The binder covered a surface of an archaeal phosphoribosylglycinamide formyltransferase 1 built from loops and short stretches of helix, where a patch of methionine, leucine and isoleucine lay among many charged side chains. Structures and effects alike were computed, so every verdict below came from a prediction and none from an experiment.

Target sequence: MKKIGWFTTARGPGSLNLYNTMIERMDSGDINAELAFVFINRDIKDNVYRAEIVNSAEKRGIPVIILPSDNFEPALKKSNLSEWRNKYGEKLREKIDCYHMDFGVLAGYMLIFDDATCIKYPLINLHPALPDTYKGTWMEIVGQVIDNSDESYGSMVHICSPELDRGDTIAYDSFPVAPVAGDGSRDEKIQNVRAEESRREAPLLMETIKMLVNGEISLKDGHLYDPEGRRMETYPCLADRINSKIN

Starting binder, a three-helix minibinder of 63 residues: MKISEAKTEDEAEIVAHEVAEEFVKKHGEEEIEKFLAELIEKHPENEDVLLSIELSIVRKFSQ

Modelled complex:
Amino acid sequence: MKKIGWFTTARGPGSLNLYNTMIERMDSGDINAELAFVFINRDIKDNVYRAEIVNSAEKRGIPVIILPSDNFEPALKKSNLSEWRNKYGEKLREKIDCYHMDFGVLAGYMLIFDDATCIKYPLINLHPALPDTYKGTWMEIVGQVIDNSDESYGSMVHICSPELDRGDTIAYDSFPVAPVAGDGSRDEKIQNVRAEESRREAPLLMETIKMLVNGEISLKDGHLYDPEGRRMETYPCLADRINSKIN
Amino acid sequence: MKISEAKTEDEAEIVAHEVAEEFVKKHGEEEIEKFLAELIEKHPENEDVLLSIELSIVRKFSQ
């Protein structure tokens, strides 16, 4: 059975939804995996979403590892952020090294990893852009999709690398923009497209995790391989699988 | 919207977009550490918003 490291800032309802969706897919047997641990970079501090994740994990006997970033070496963080990131990564690795994970999932995790952590562990992340398209925030990306009248838009899941958002694409989602955007103002179109992308994020992440768990794709040394062990030259669109799950 | 006013995820992302957009118009990548250090000092209670800001700035330079 595959073991997954779950990394989250657990800031809000999006992070909670990703966690709950994963738990539901595990409980139903749709994803044949276990969470090796839940790592959280913030203290609970009255955050109801963080508390709910912690309570659920503890009730299930899933190890919870809390390493608050706002309390870690605050003088160093202020004076040398790059070195702070290295030191935080060292402590993170010390706390998780006793757990085996086949891969880690960044599920609403807001910190940037140091190079050593990205190299040591196979980590995956969701980014709200099609592969090889716009850069920036989701707001900037969706704005450009609308302004340029793009035919399609969606998110991707990629391998984490020392260069942020530049690891190999594992899988992506795609949906037609025009019918989702509608005929309203620019702001209404952006809102509609963002809403559709947002409701598709958890399904995309879950179908990508399922592919990794089932051995349809394997991740080794920052690269992707098919079931015959051949280096993959392309990445799948999961729109049909996602549409089956959300309709 | 000001950093201190952002209370929700959506508000934090709106603020982060605005701050990052303004930063990259005026500053280079080499100035990120100093800028974030100044924000941490000024807004010690807003780490979640500052994380969004850092991530947004880094993404804009990762073209």

Each design was made from the best so far, called the reference, and compared with it. Mutated positions always belong to the binder.

The first design changed E to S at position 9 and E to T at position 33, and the modelled interaction got weaker. Binder E9 had formed a salt bridge with target R11 and a hydrogen bond to the G12 backbone, whereas the short, neutral serine only grazed R11. T33 lay against target S79 to L81 but lacked the glutamate's bond to the S82 backbone. Either loss could have been responsible, and the starting design remained the reference.

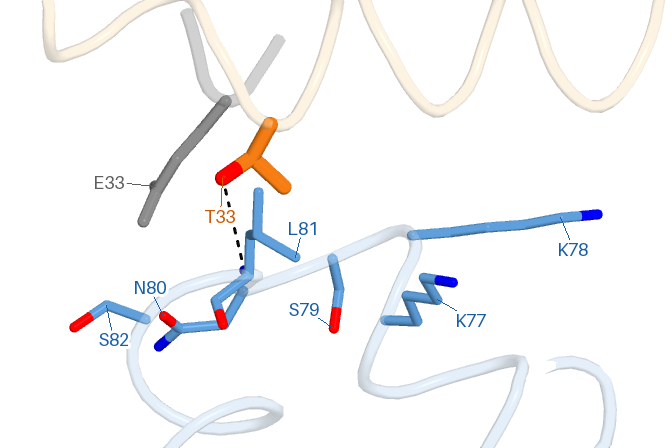
E to T at position 33 beside target K77 to S82, with the old side chain gray, the new one orange and target residues blue. These views use one predicted model apiece and draw its polar contacts as dashes; some don't hold up in repeat predictions, and the text doesn't count them.

Changing E to I at position 41 and S to H at position 62 was expected to reduce affinity. The isoleucine still touched target K78 but could not pair with its charge, and H62 lost the main-chain hydrogen bond to target R166. The binder also shifted, breaking the salt bridge between its E13 and target R11.

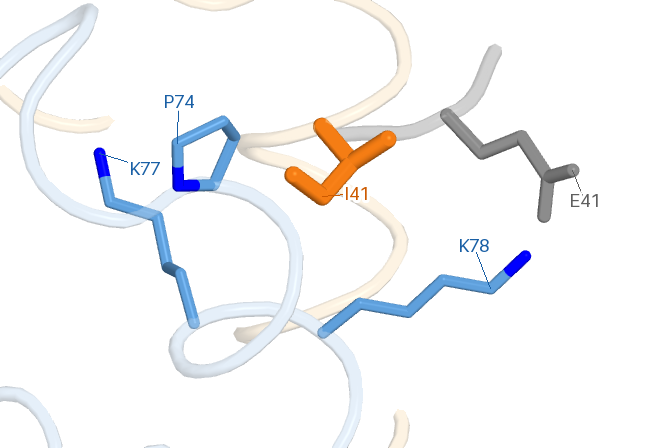
E to I at position 41, with target P74, K77 and K78.

S to Q at position 62, made alone, gave a predicted gain and became the reference. Near the end of the third helix, the glutamine kept the main-chain bond to target R166 and added a hydrogen bond to the L164 backbone, probably through its longer reach. Neighboring binder Q63 also gained a bond to target E140.

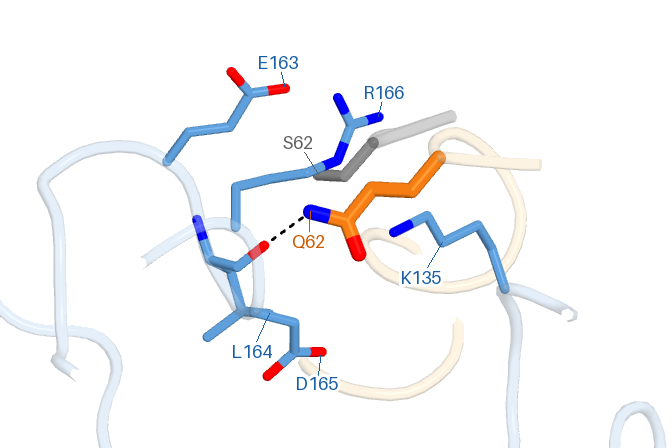
S to Q at position 62, with target K135 and E163 to R166.

The next design combined I to V at position 14, H to Y at 17, E to Q at 47 and R to K at 59, and predicted affinity fell sharply. Q47 kept hydrogen bonds in its pocket but gave up the salt bridges to target R42 and K77. Y17 lost the hydrogen bond to target T137, and K59 still paired with target D165 but no longer reached H127. Closer contact between V14 and target M139 evidently did not compensate.

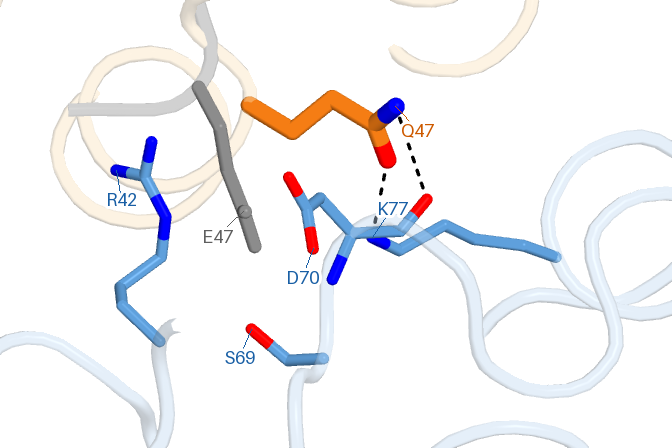
E to Q at position 47, with target R42, S69, D70 and K77.

With H to F at position 17 and E to R at position 47, the binder was far less likely to bind, by the model. No reliable placement emerged. Phenylalanine could not make the histidine's hydrogen bond to target T137, and arginine would have brought positive charge toward target R42 and K77, either of which might explain the result.

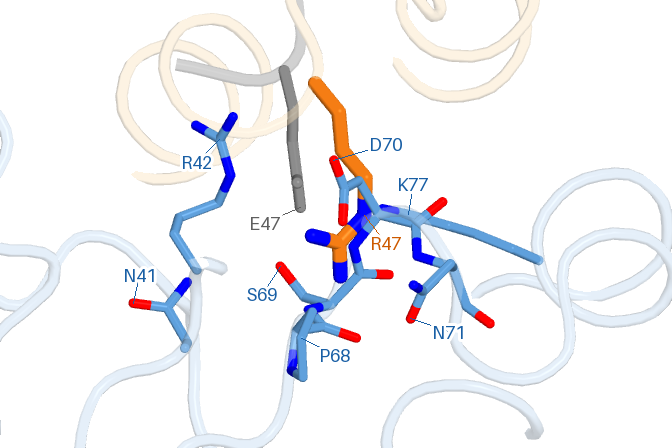
E to R at position 47, laid onto the earlier pose, with target residues including R42, D70 and K77.

H to Q at position 17 together with E to N at position 41 left predicted affinity about the same. Q17 preserved the bond to target T137 and the contact with M139, while N41 hydrogen-bonded to target K78, which the glutamate had only brushed in this reference. Polar replacements seemed acceptable at both sites, but neither was carried forward.

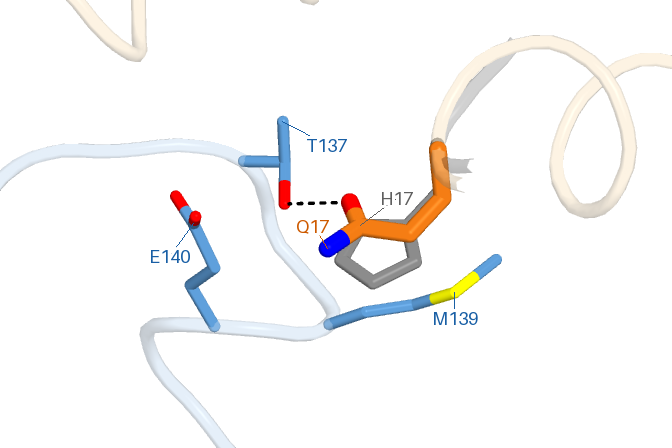
H to Q at position 17, with target T137, M139 and E140.

A design with E to D at position 13 and E to Y at position 47 produced a large predicted gain. The shorter D13 kept the salt bridge to target R11 and also rested against W138 and hydrogen-bonded to it. Y47 lay against target R42 and D70 and bonded to S69 and K77, giving up the glutamate's salt bridges but also its like-charge approach to D70. A ring with a hydroxyl plausibly suited this pocket of mixed charge. Nearby, binder D10 gained a salt bridge to target R194. The two mutations could not be credited separately, and both entered the reference.

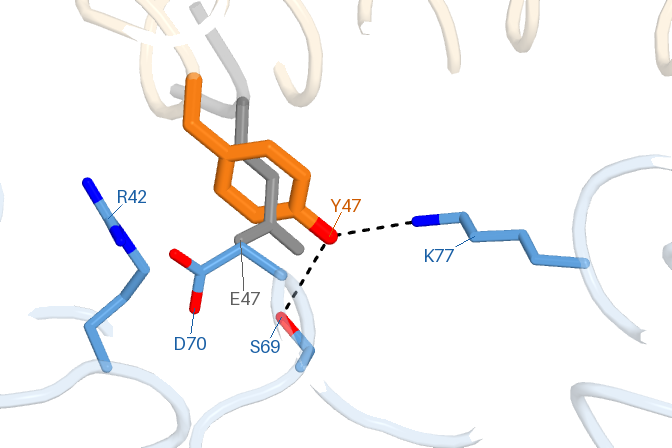
E to Y at position 47, with target R42, S69, D70 and K77.

K to E at position 42 made no appreciable difference to the modelled interaction. Neither side chain, on the second helix, had lasting contact with the target, and the reference was unchanged.

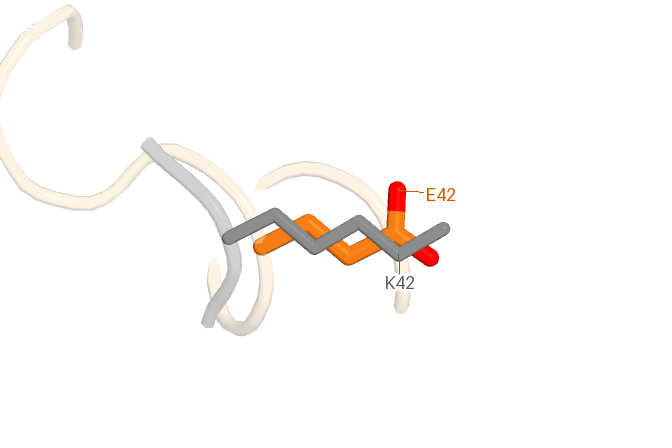
K to E at position 42, with no target residue near enough to be drawn.

Pairing E to Q at position 33 with S to W at position 52 was expected to reduce affinity greatly. The bulky tryptophan met target M110 and bonded to its backbone, where serine had made only slight contact. However, Q33 left target N80 and L81, and binder E9 lost its salt bridge to target R11. The ring may have gained its contact by displacing the binder elsewhere.

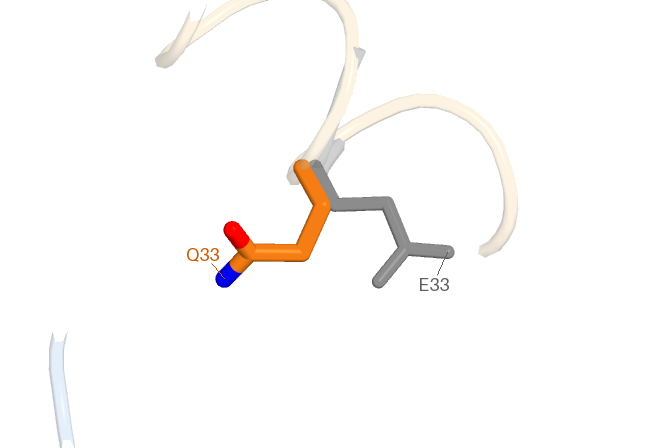
E to Q at position 33, with the old binder laid onto the new pose and no target residue within drawing range.

D to E at position 10, E to K at 33, K to R at 60 and Q to D at 63 together brought a large predicted loss. The binder could not be placed with confidence. In the reference, D10 had paired with target R194, E33 had bonded to the L81 backbone, and K60 and Q63 had both engaged target E140. An aspartate at position 63 might have repelled E140, although no single cause was isolated.

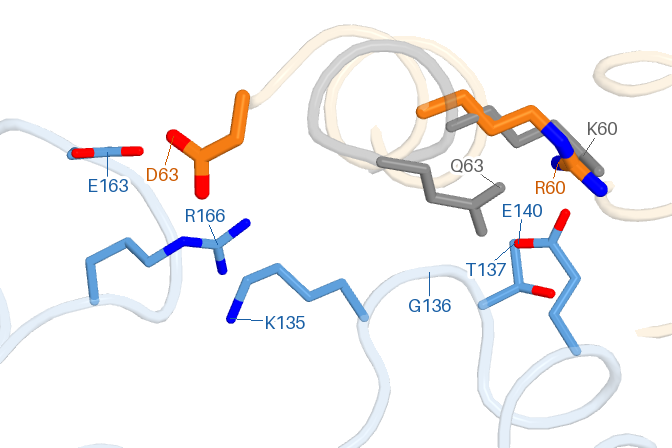
Q to D at position 63 and K to R at position 60, laid onto the earlier pose, with target residues including K135, E140 and R166.

After E to R at position 33 alone, predicted affinity dropped steeply. No dependable pose remained. The glutamate had sat against target N80 and L81, in a segment that also carries K77 and K78, so its negative charge and backbone hydrogen bond probably suited the site in a way arginine could not.

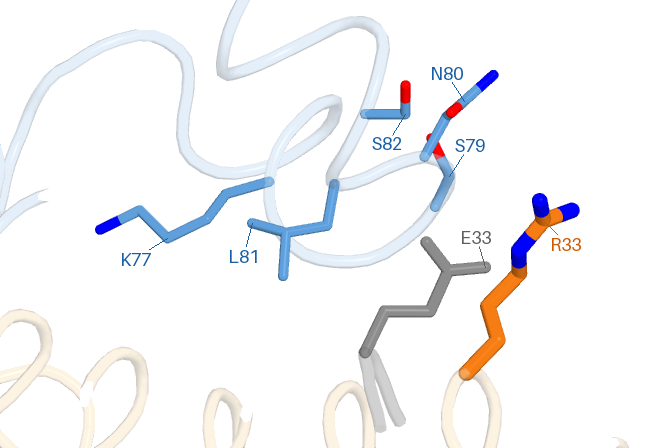
E to R at position 33, with target K77 and S79 to S82.

E to Y at position 9 made the binder much less likely to bind, by the model, and left its placement uncertain. Binder E9 had paired with target R11 and bonded to the backbone of G12 and G14. Tyrosine, like the earlier serine, lacked the carboxylate that this glycine-rich stretch appeared to favor.

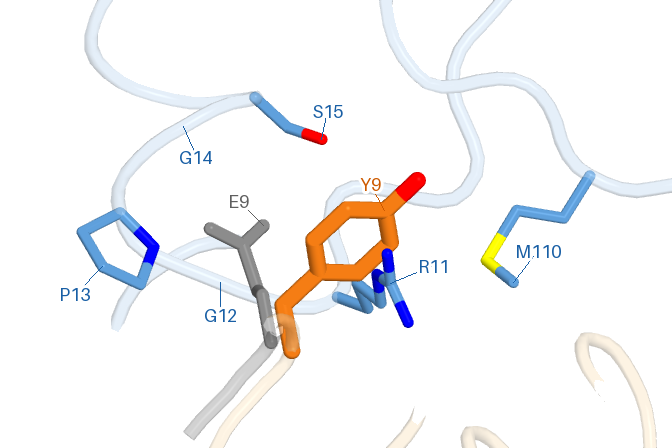
E to Y at position 9, laid onto the earlier pose, with target R11 to S15 and M110.

For H to D at position 17, predicted affinity held roughly level, so the reference stood. Aspartate retained the bond to target T137 and the contact with M139, although it placed a negative charge near E140. As with glutamine, keeping that hydrogen bond may have been sufficient.

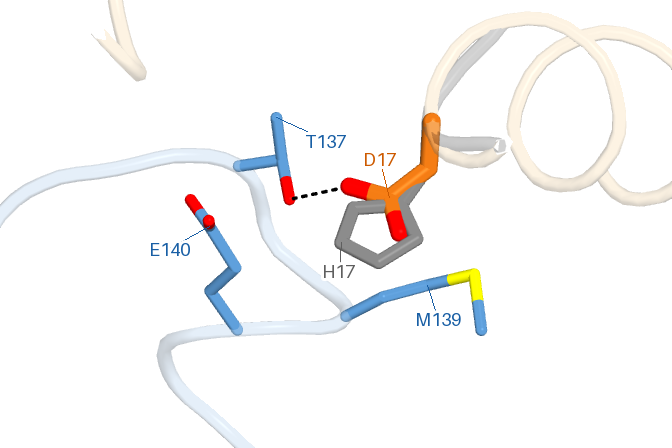
H to D at position 17, with target T137, M139 and E140.

Another design combined H to D at position 17, I to L at 40, K to E at 42 and I to V at 53, and the modelled interaction got stronger. D17 again bonded to target T137, and binder L55 gained contact with target L164, but positions 40, 42 and 53 made no persistent contact before or after. D17 and E42 had each been neutral alone, and the contacts did not clearly explain the gain. All four mutations passed into the reference.

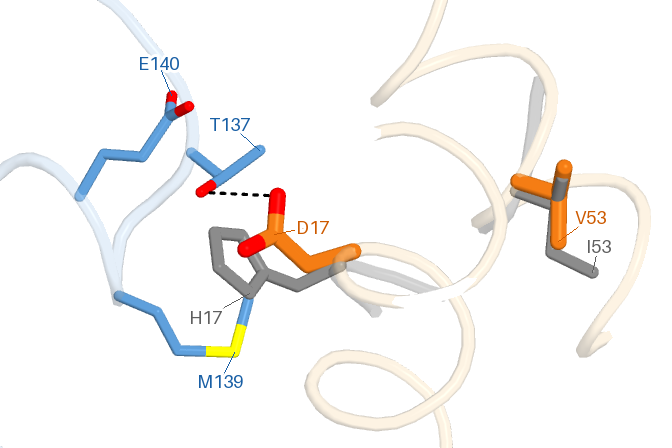
H to D at position 17 and I to V at position 53, with target T137, M139 and E140.

E to Y at position 54 caused a large predicted loss. The glutamate, on the third helix, had formed a salt bridge with target R85, and without it the binder had no well-defined pose. The neutral ring presumably could not stand in for that charge pair.

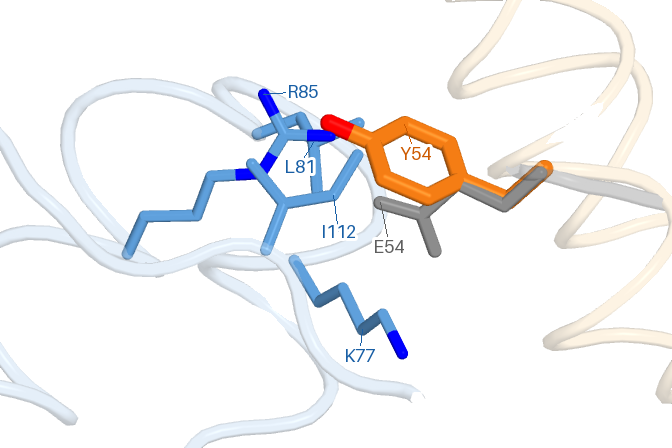
E to Y at position 54, laid onto the earlier pose, with target K77, L81, R85 and I112.

With S to N at position 52, predicted affinity fell a long way. No trustworthy pose was obtained. The serine had only skimmed target R11 and M110, so lost contacts offered little explanation. Together with the tryptophan design, the result suggested limited room at this position.

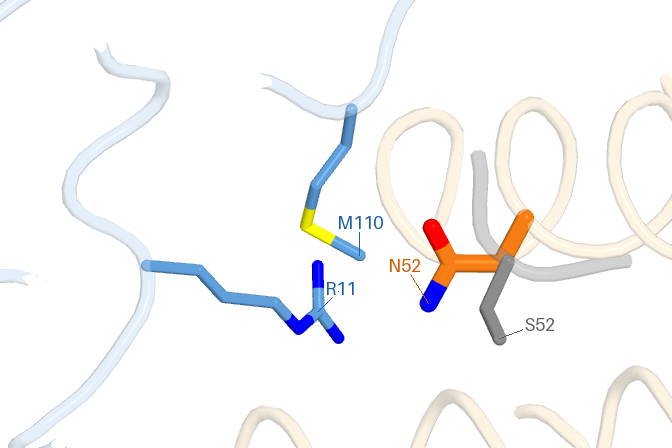
S to N at position 52, with target R11 and M110.

Combining A to E at position 12, E to Q at 33, D to Y at 48 and K to N at 60 made the modelled interaction much weaker. Y48 lost the salt bridges to target R42 and R50, N60 lost the one to target E140, and E12 found no partner. The binder moved so far that Q33 lay against target M139 instead of L81, and its E9 and D10 no longer paired with target R11 and R194.

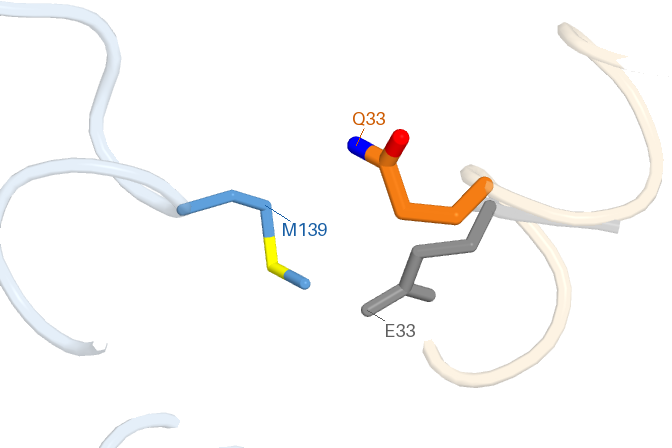
E to Q at position 33, with the old binder laid onto the new pose and target M139 drawn.

E to K at position 33, Y to F at 47, E to T at 54 and L to P at 55 were jointly expected to reduce affinity severely. The pose was unresolved. K33 reversed a charge, F47 lacked the hydroxyl for bonding to target S69 and K77, and T54 could not form a salt bridge with target R85. Proline removed a leucine that had rested on target M110, I112 and L164, and may also have distorted the third helix.

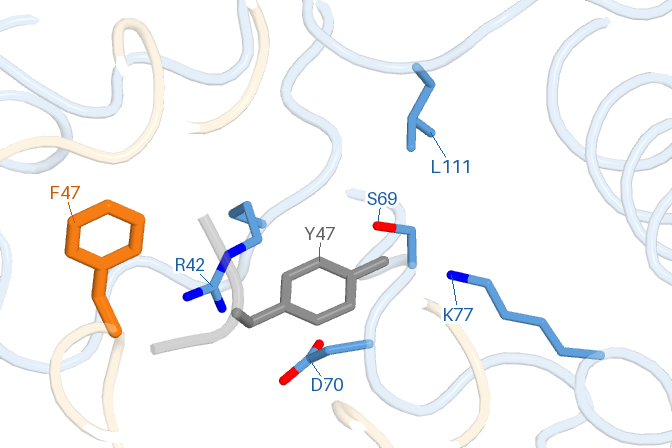
Y to F at position 47, laid onto the earlier pose, with target R42, S69, D70, K77 and L111.

The best design overall therefore carried D13, D17, L40, E42, Y47, V53 and Q62. Its interface was confidently modelled, and it was predicted to be far more likely to bind than the starting design.

Final binder: MKISEAKTEDEADIVADEVAEEFVKKHGEEEIEKFLAELLEEHPENYDVLLSVELSIVRKFQQ

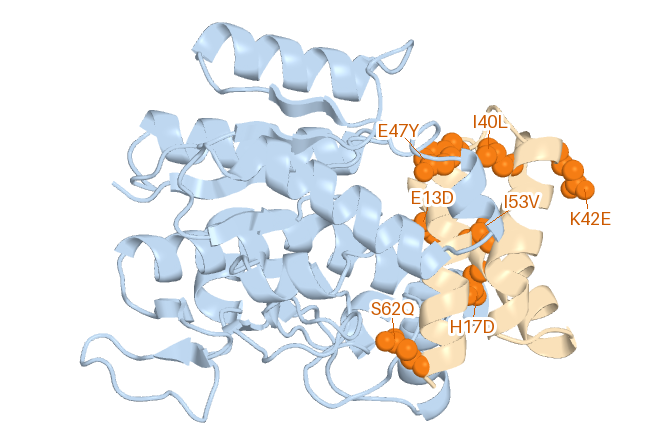
The final complex, with the target pale blue, the binder pale orange and side chains that differ from the start as orange spheres.

The predictions favored acidic binder residues facing the target's basic rim. Single mutations supported E9 at target R11, E33 beside target K78 to L81, and E54 at target R85, while binder D10, D13 and D48 made further salt bridges. At the center, nonpolar binder L51, L55 and V58 covered target M110, L111, I112 and L164, and binder R59 and K60 met acidic target D165 and E140. The model also preferred glutamine at position 62, tyrosine at 47 together with aspartate at 13, and a polar residue at 17 that bonded to target T137. It disfavored replacing the glutamates at 9, 33 and 54 and enlarging the serine at 52. Designs with an aromatic ring at 17, arginine at 47 or proline at 55 also fared poorly in prediction, though only in combination with other mutations.